# Side-chain changes in a minibinder against a YdhG-like protein

The target is a YdhG-like domain-containing protein from Bacteroidota.

Target sequence: MSISDYFLKQDEQRRSLMHAMHELIIKNDPTVTAAIGSMMGKEMIIYNDRGAFKYALAAVKDYMSLHLMPIYVDSKLRIRYMELLPGARFQKGCINFKDETAMPLQIVANLISDCSKIDMVAIREDYLKNKKKK

Starting binder, the initial reference: DDDDFDELEDAANYLIAKYPEFIAKGGTKEEFMKLAVRILRRAARRNGLPEKDVDDARDFVEFYISQ

Predicted structure:
Amino acid sequence: MSISDYFLKQDEQRRSLMHAMHELIIKNDPTVTAAIGSMMGKEMIIYNDRGAFKYALAAVKDYMSLHLMPIYVDSKLRIRYMELLPGARFQKGCINFKDETAMPLQIVANLISDCSKIDMVAIREDYLKNKKKK
Amino acid sequence: DDDDFDELEDAANYLIAKYPEFIAKGGTKEEFMKLAVRILRRAARRNGLPEKDVDDARDFVEFYISQ
């Protein structure tokens, strides 16, 4: 399945918004590569930075979801954007939204730009190094 | 009941949230991860997901509780 096929599975309103979110991700963090993948049994668009999982974008029955590893590891970043996106529902590393009013595109662009500054590869390498010291 | 989750992601998020309490009660990370794998595997089986998804969810949980 291609990314285009994933968009075509969505209804028209969701398709437009999902495409806009995808474009914001690749534009504002150009080091990621995108492909269809699975996360915990759910099909998603997966964005990796040099092999390290960084973002995912999904549509499910009742909402769309943007997963951001940077807001899992940086609570100050998460708290800042919770205040800026009050129409969305935040979990630890996910933002769940129903439509474009919850996700003003300029604020989302800023969020991805801030996330792009977090080096998930370095964080993963540090984790693996410390895991070996058990 | 508390260990039965409809989705693997829900099980993973629950485990990440419960880890501080488990440690505070005198548990170890190793003990926690053994229990976590059981819960994750049960959720995966309820959804017909292969062992690879359990391994990935385990790595996810272990990464986040270590931050």

Every structure and binding outcome described here is predicted by computation rather than measured.

## 1. F63I

F63, in the binder's third helix, packs against target M69, V73, I123 and Y127. According to the structural model, F63I decreases binding to the target. The mutant cannot be placed reliably, but isoleucine probably covers less of this hydrophobic patch than a phenyl ring does.

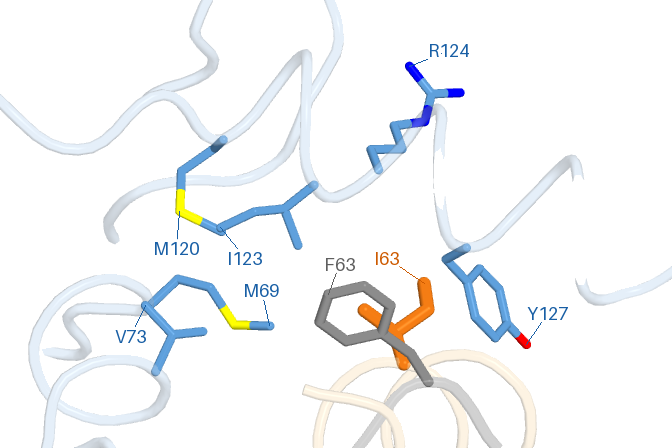
F63I near target M69, V73, I123 and Y127, with the old side chain gray, the new one orange and target residues blue. Dashes in these pictures mark polar contacts in a single prediction; the description keeps to bonds found in a majority of the models.

## 2. E9A

Binder E9, in the first helix, lies against target M40 and forms a salt bridge with target K42. Put simply, E9A is predicted to make the binder stick less tightly. No dependable pose emerges. Alanine presumably gives up both packing and charge pairing while offering nothing in return.

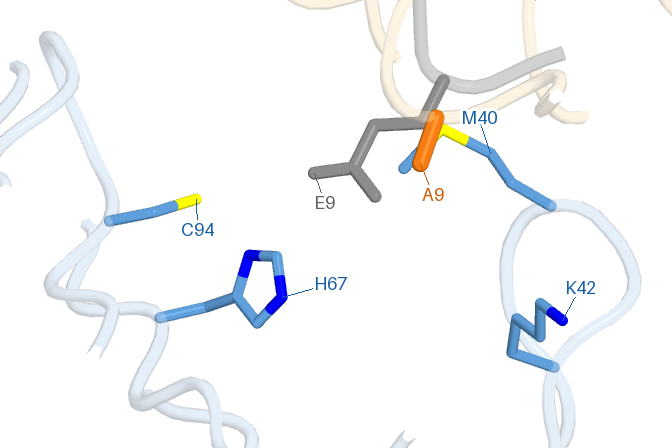
E9A beside target M40, K42, H67 and C94.

## 3. A57V

Binder A57, in the third helix, rests on target M40. The computed outcome of A57V is a less stable complex. The binder's placement becomes uncertain; valine may crowd the methionine, and its branched side chain also suits a helix less well.

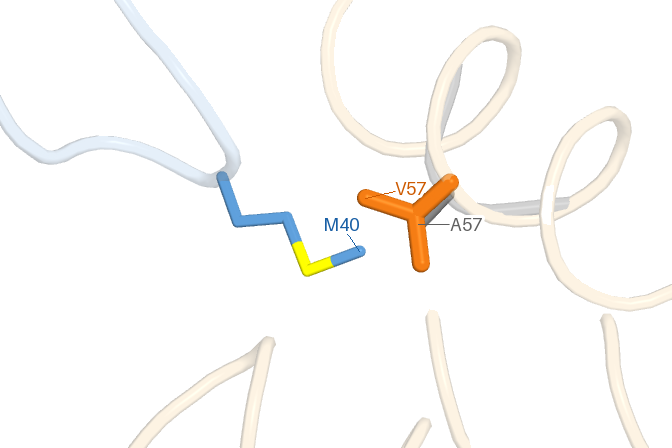
A57V, overlaid on the reference pose, beside target M40.

## 4. D53Q

Binder D53, in the third helix, only grazes target G41. In the structural model, D53Q decreases binding. The mutant has no well-defined pose, and so marginal an original contact does not explain the loss.

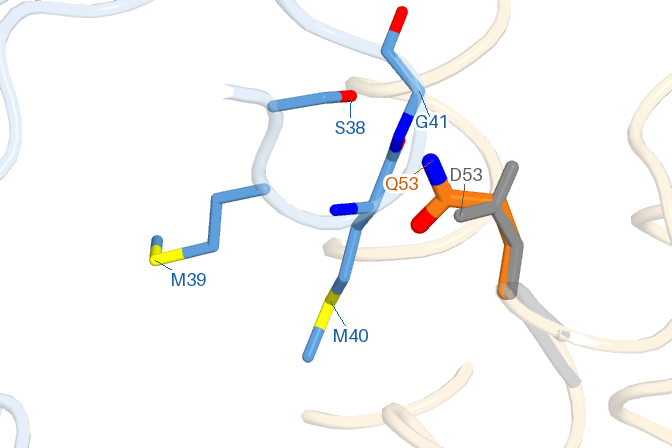
D53Q, overlaid on the reference pose, near target S38, M39, M40 and G41.

## 5. E7Y

Binder E7, in the loop before the first helix, packs and forms a salt bridge with target K42. With E7Y, the binder is expected to stick about as before. The tyrosine makes no persistent target contact, which suggests that this salt bridge contributes little. The change is not kept.

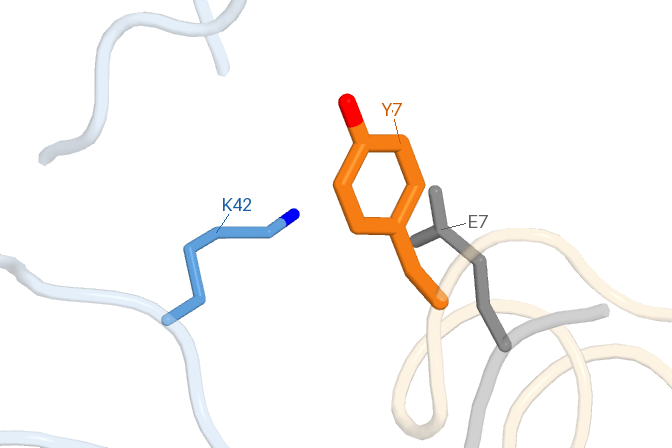
E7Y beside target K42.

## 6. D53H

D53H puts an imidazole ring in place of the binder carboxylate that skims target G41. The predicted outcome is a destabilized complex, with no reliable pose. Histidine, like glutamine, removes a negative charge, but the contacts give no clear reason why that should matter.

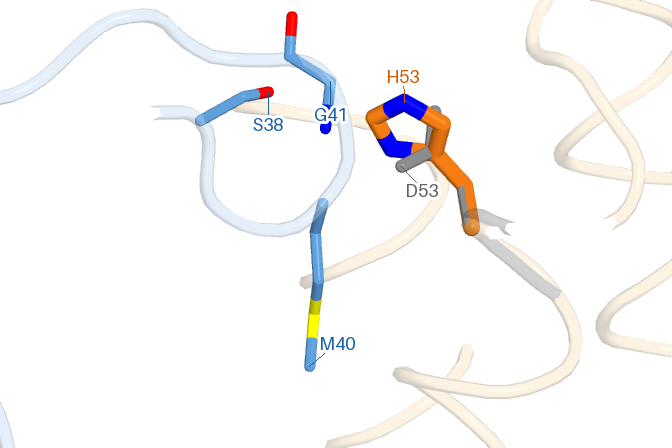
D53H, overlaid on the reference pose, near target S38, M40 and G41.

## 7. A57Y and F63I

This mutant enlarges binder A57, which touches target M40, and shrinks binder F63, which touches target M69, V73, I123 and Y127. According to the model, A57Y with F63I decreases binding. The arrangement of the complex is unresolved. F63I is already unfavorable alone, so the tyrosine's role is unclear, beyond failing to rescue it.

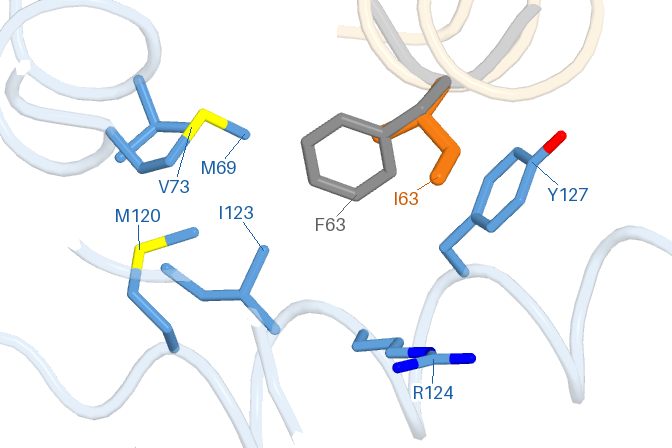
F63I in the double mutant, overlaid on the reference pose, near target M69, V73, I123 and Y127.

## 8. P50S and Y64L

Binder P50 sits in a loop with no lasting target contact, while Y64, in the third helix, lies against target M69 and Y72. Together, P50S and Y64L are predicted to make the binder stick more tightly.

S50 likewise has no regular partner, L64 keeps the tyrosine's partners, and binder F60 gains packing with target M69. The smaller leucine may let the helix settle better, or serine may relax the loop; neither change is tested alone. This mutant becomes the reference.

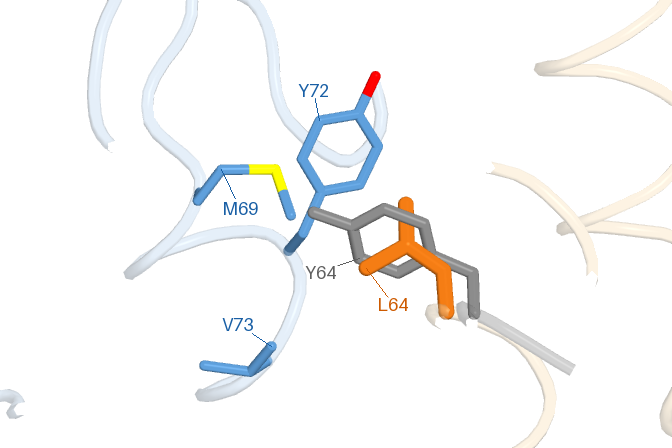
Y64L beside target M69, Y72 and V73.

## 9. E9Y and E62L

In the new reference, binder E9 touches target M40, pairs with K42 and hydrogen-bonds to H67. Binder E62, in the third helix, forms a salt bridge with target K131. The modelled outcome of E9Y with E62L is a greatly destabilized complex. No trustworthy pose remains. Losing both charge pairs may be responsible, but the effects cannot be separated.

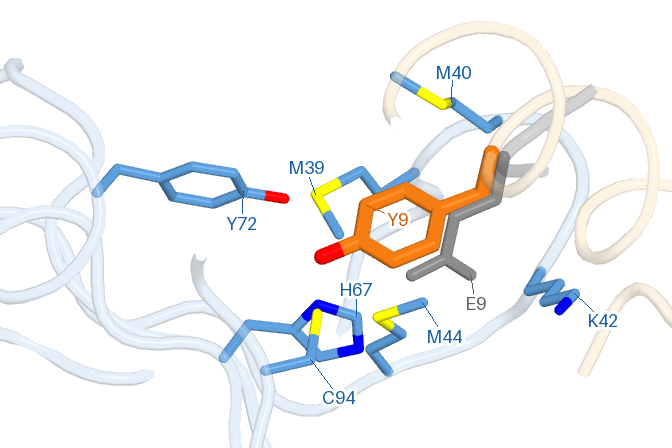
E9Y in the double mutant, overlaid on the reference pose, near target M39, M40, K42 and H67.

## 10. E62V

E62V alone removes the binder carboxylate that pairs with target K131. According to the structural model, it sharply decreases binding. The mutant cannot be positioned with confidence. Valine likely costs both the salt bridge and some stability in the third helix.

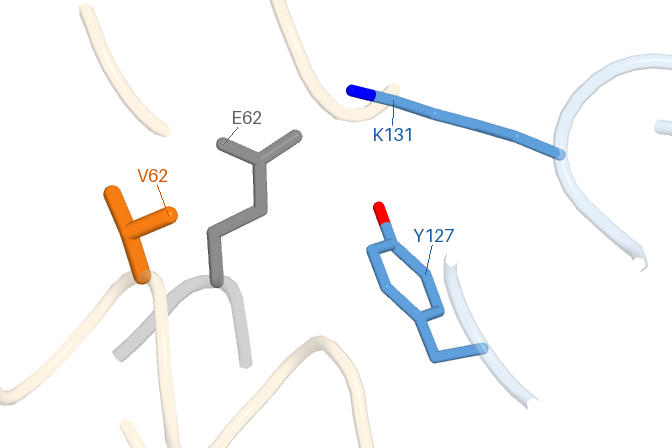
E62V beside target Y127 and K131.

## 11. F63I

In the current reference, binder F63 nestles among target M69, M120, I123, R124 and Y127. Put simply, F63I is predicted to loosen the binder's hold.

Of these partners, I63 retains only Y127. Binder D59 gains packing and a hydrogen bond with target Y127 and a salt bridge with K131, while binder E62 and S66 lose their respective contacts with K131 and Y127. The rearrangement apparently cannot replace the ring's broad coverage.

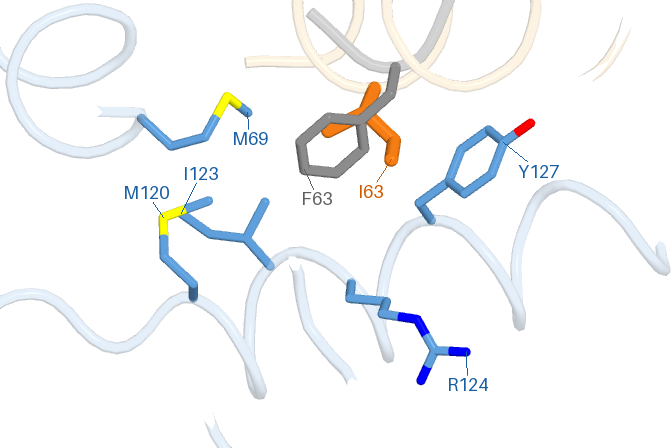
F63I among target M69, M120, I123, R124 and Y127.

## 12. D53H

Binder D53 still only brushes target G41. The computed outcome of D53H is an essentially unchanged complex stability. H53 lightly touches target M40 and G41, consistent with a peripheral site. Its earlier cost seems to depend on the surrounding sequence, for reasons the contacts do not reveal. D53 is retained.

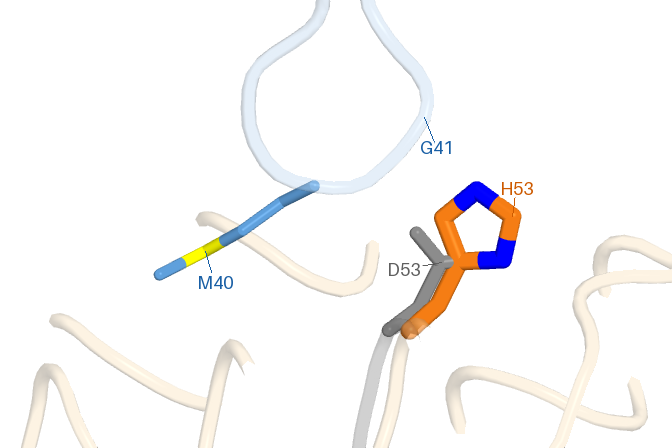
D53H beside target M40 and G41.

## 13. L8W

Binder L8, in the first helix, leans on target M40. The structural model indicates that L8W decreases binding.

W8 packs with M40 and hydrogen-bonds to its backbone. Binder N13 gains contact with target Q91, and binder L64 and Q67 make new interactions with target Y72. However, the binder loses the E9 salt bridge to target K42, the N13 hydrogen bond to target Y72 and F60 packing against target M40. The bulky indole probably makes room at its neighbors' expense.

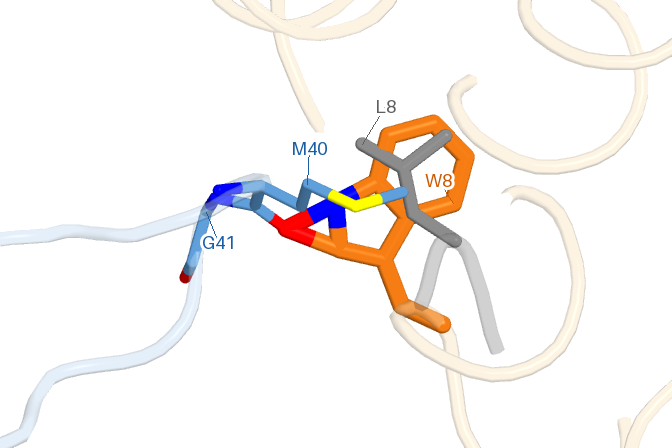
L8W beside target M40 and G41, with the reference binder overlaid on the mutant's pose.

## 14. A57W

Binder A57 now makes only glancing contact with target M40. A57W is expected to make the binder stick far less tightly. No credible pose is found. Together with the valine result, this suggests little spare room beside the target's M40 loop.

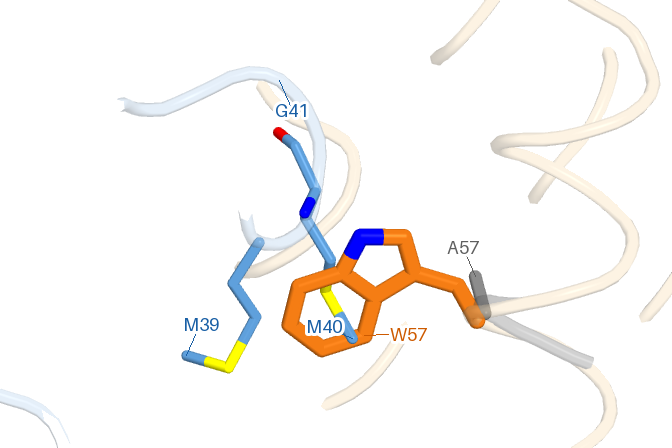
A57W, overlaid on the reference pose, near target M39, M40 and G41.

## 15. E9K

E9K reverses the charge of the binder residue that engages target M40, K42 and H67. The predicted outcome is a strongly destabilized complex. Its geometry is uncertain, but lysine plausibly turns attraction to target K42 into repulsion without adding much packing surface.

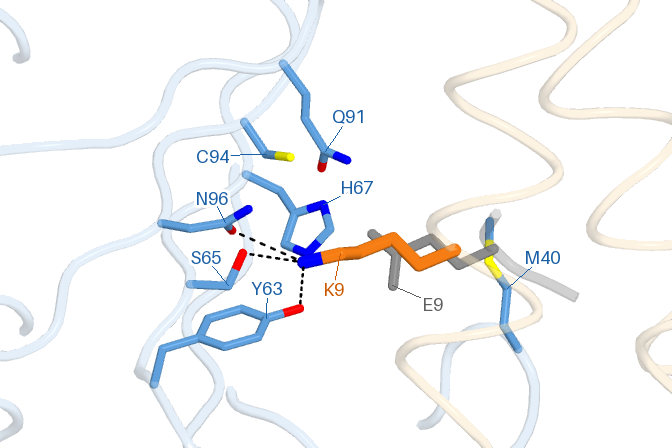
E9K near target M40, Y63, H67, Q91 and C94.

## 16. F60A and Q67A

Binder F60, in the third helix, spans target M40, M69 and Y72, and the binder's terminal Q67 touches target V73. According to the model, F60A with Q67A greatly decreases binding. The mutant has no settled placement. Removing the central aromatic ring seems the likelier cause, although neither change is isolated.

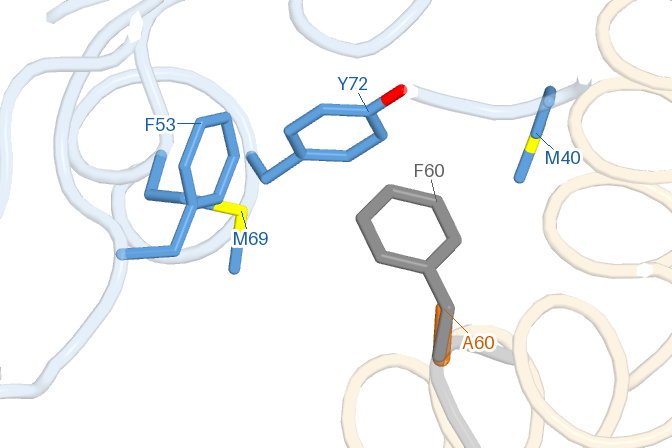
F60A near target M40, F53, M69 and Y72.

## 17. E62K

E62K puts a positive charge where binder E62 pairs with target K131. The binder is predicted to stick less tightly. K62 lies close to K131, presumably repelling it. The loss is nevertheless smaller than with valine, so charge is unlikely to be the whole explanation; lysine's long, unbranched chain may suit the helix better.

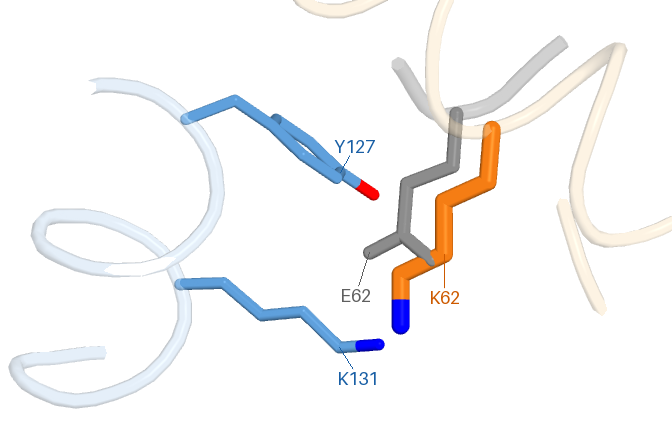
E62K beside target Y127 and K131.

## 18. D56E

Binder D56, in the third helix, has no sustained contact with the target. The computed outcome of D56E is a more stable complex.

E56 also lacks a regular partner, but binder D10 gains a hydrogen bond to target Q91, and binder N13 packs against the same residue. Local contacts do not explain the gain, though glutamate's greater preference for helices may contribute. This mutant becomes the reference.

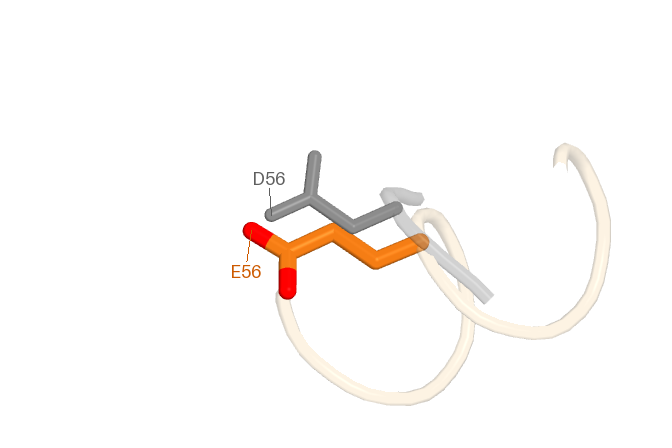
D56E, with no target residue near enough to be drawn.

## 19. E9W

Binder E9 now lies against target M40 and H67 and forms a salt bridge with K42. According to the structural model, E9W increases binding to the target.

W9 hydrogen-bonds to the backbone of target M39 and packs among M39, M40, K42, M44, F53, H67 and C94. Binder E56 gains a hydrogen bond to the target M40 backbone and binder F60 reaches target M39, while binder A12 loses contact with M40. The indole appears to fill a methionine-rich pocket well enough to outweigh the lost salt bridge. The change is kept.

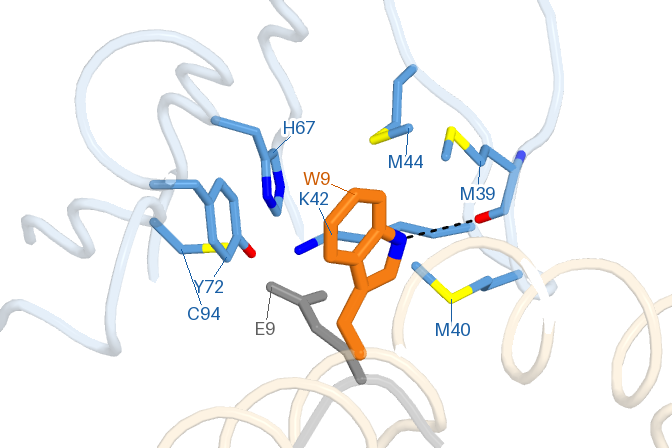
E9W among target M39, M40, K42, M44, H67, Y72 and C94.

## Final design and target preferences

The best design carries E9W, P50S, D56E and Y64L. It is predicted to bind far better than the starting binder, with a confidently modelled interface.

Final sequence: DDDDFDELWDAANYLIAKYPEFIAKGGTKEEFMKLAVRILRRAARRNGLSEKDVDEARDFVEFLISQ

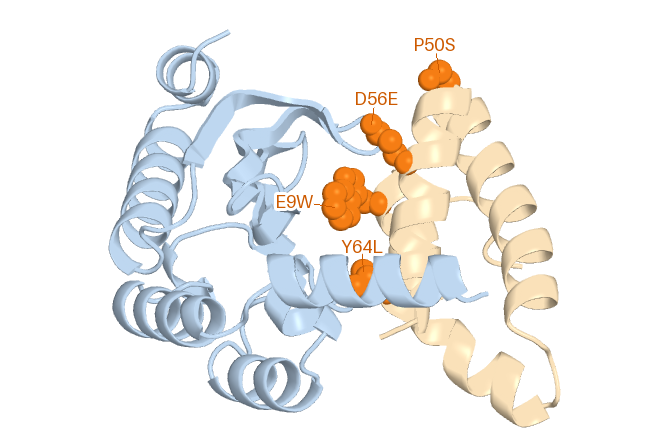
The final complex, with the target pale blue, the binder pale orange and side chains that differ from the start as orange spheres.

The predictions favor aromatic side chains at specific binder sites. Tryptophan at position 9 occupies the pocket around target M39, M44 and F53. Phenylalanine at 63 covers the helical patch from target M69 to I123 and Y127, where isoleucine falls short. F60 links target M39 and M40 with M69 and Y72, and leucine suits neighboring position 64, although the evidence for both comes from double mutants.

Among polar binder residues, the predictions favor glutamate at 62, opposite target K131, and glutamate over aspartate at 56. Salt bridges to target K42 appear more negotiable: the one from E7 is dispensable, and the one from E9 can be traded for extensive packing.

The predictions disfavor alanine or lysine at binder position 9, valine or lysine at 62, and added bulk at 8 or 57, where leucine and alanine seem to fit the target's M40 loop already.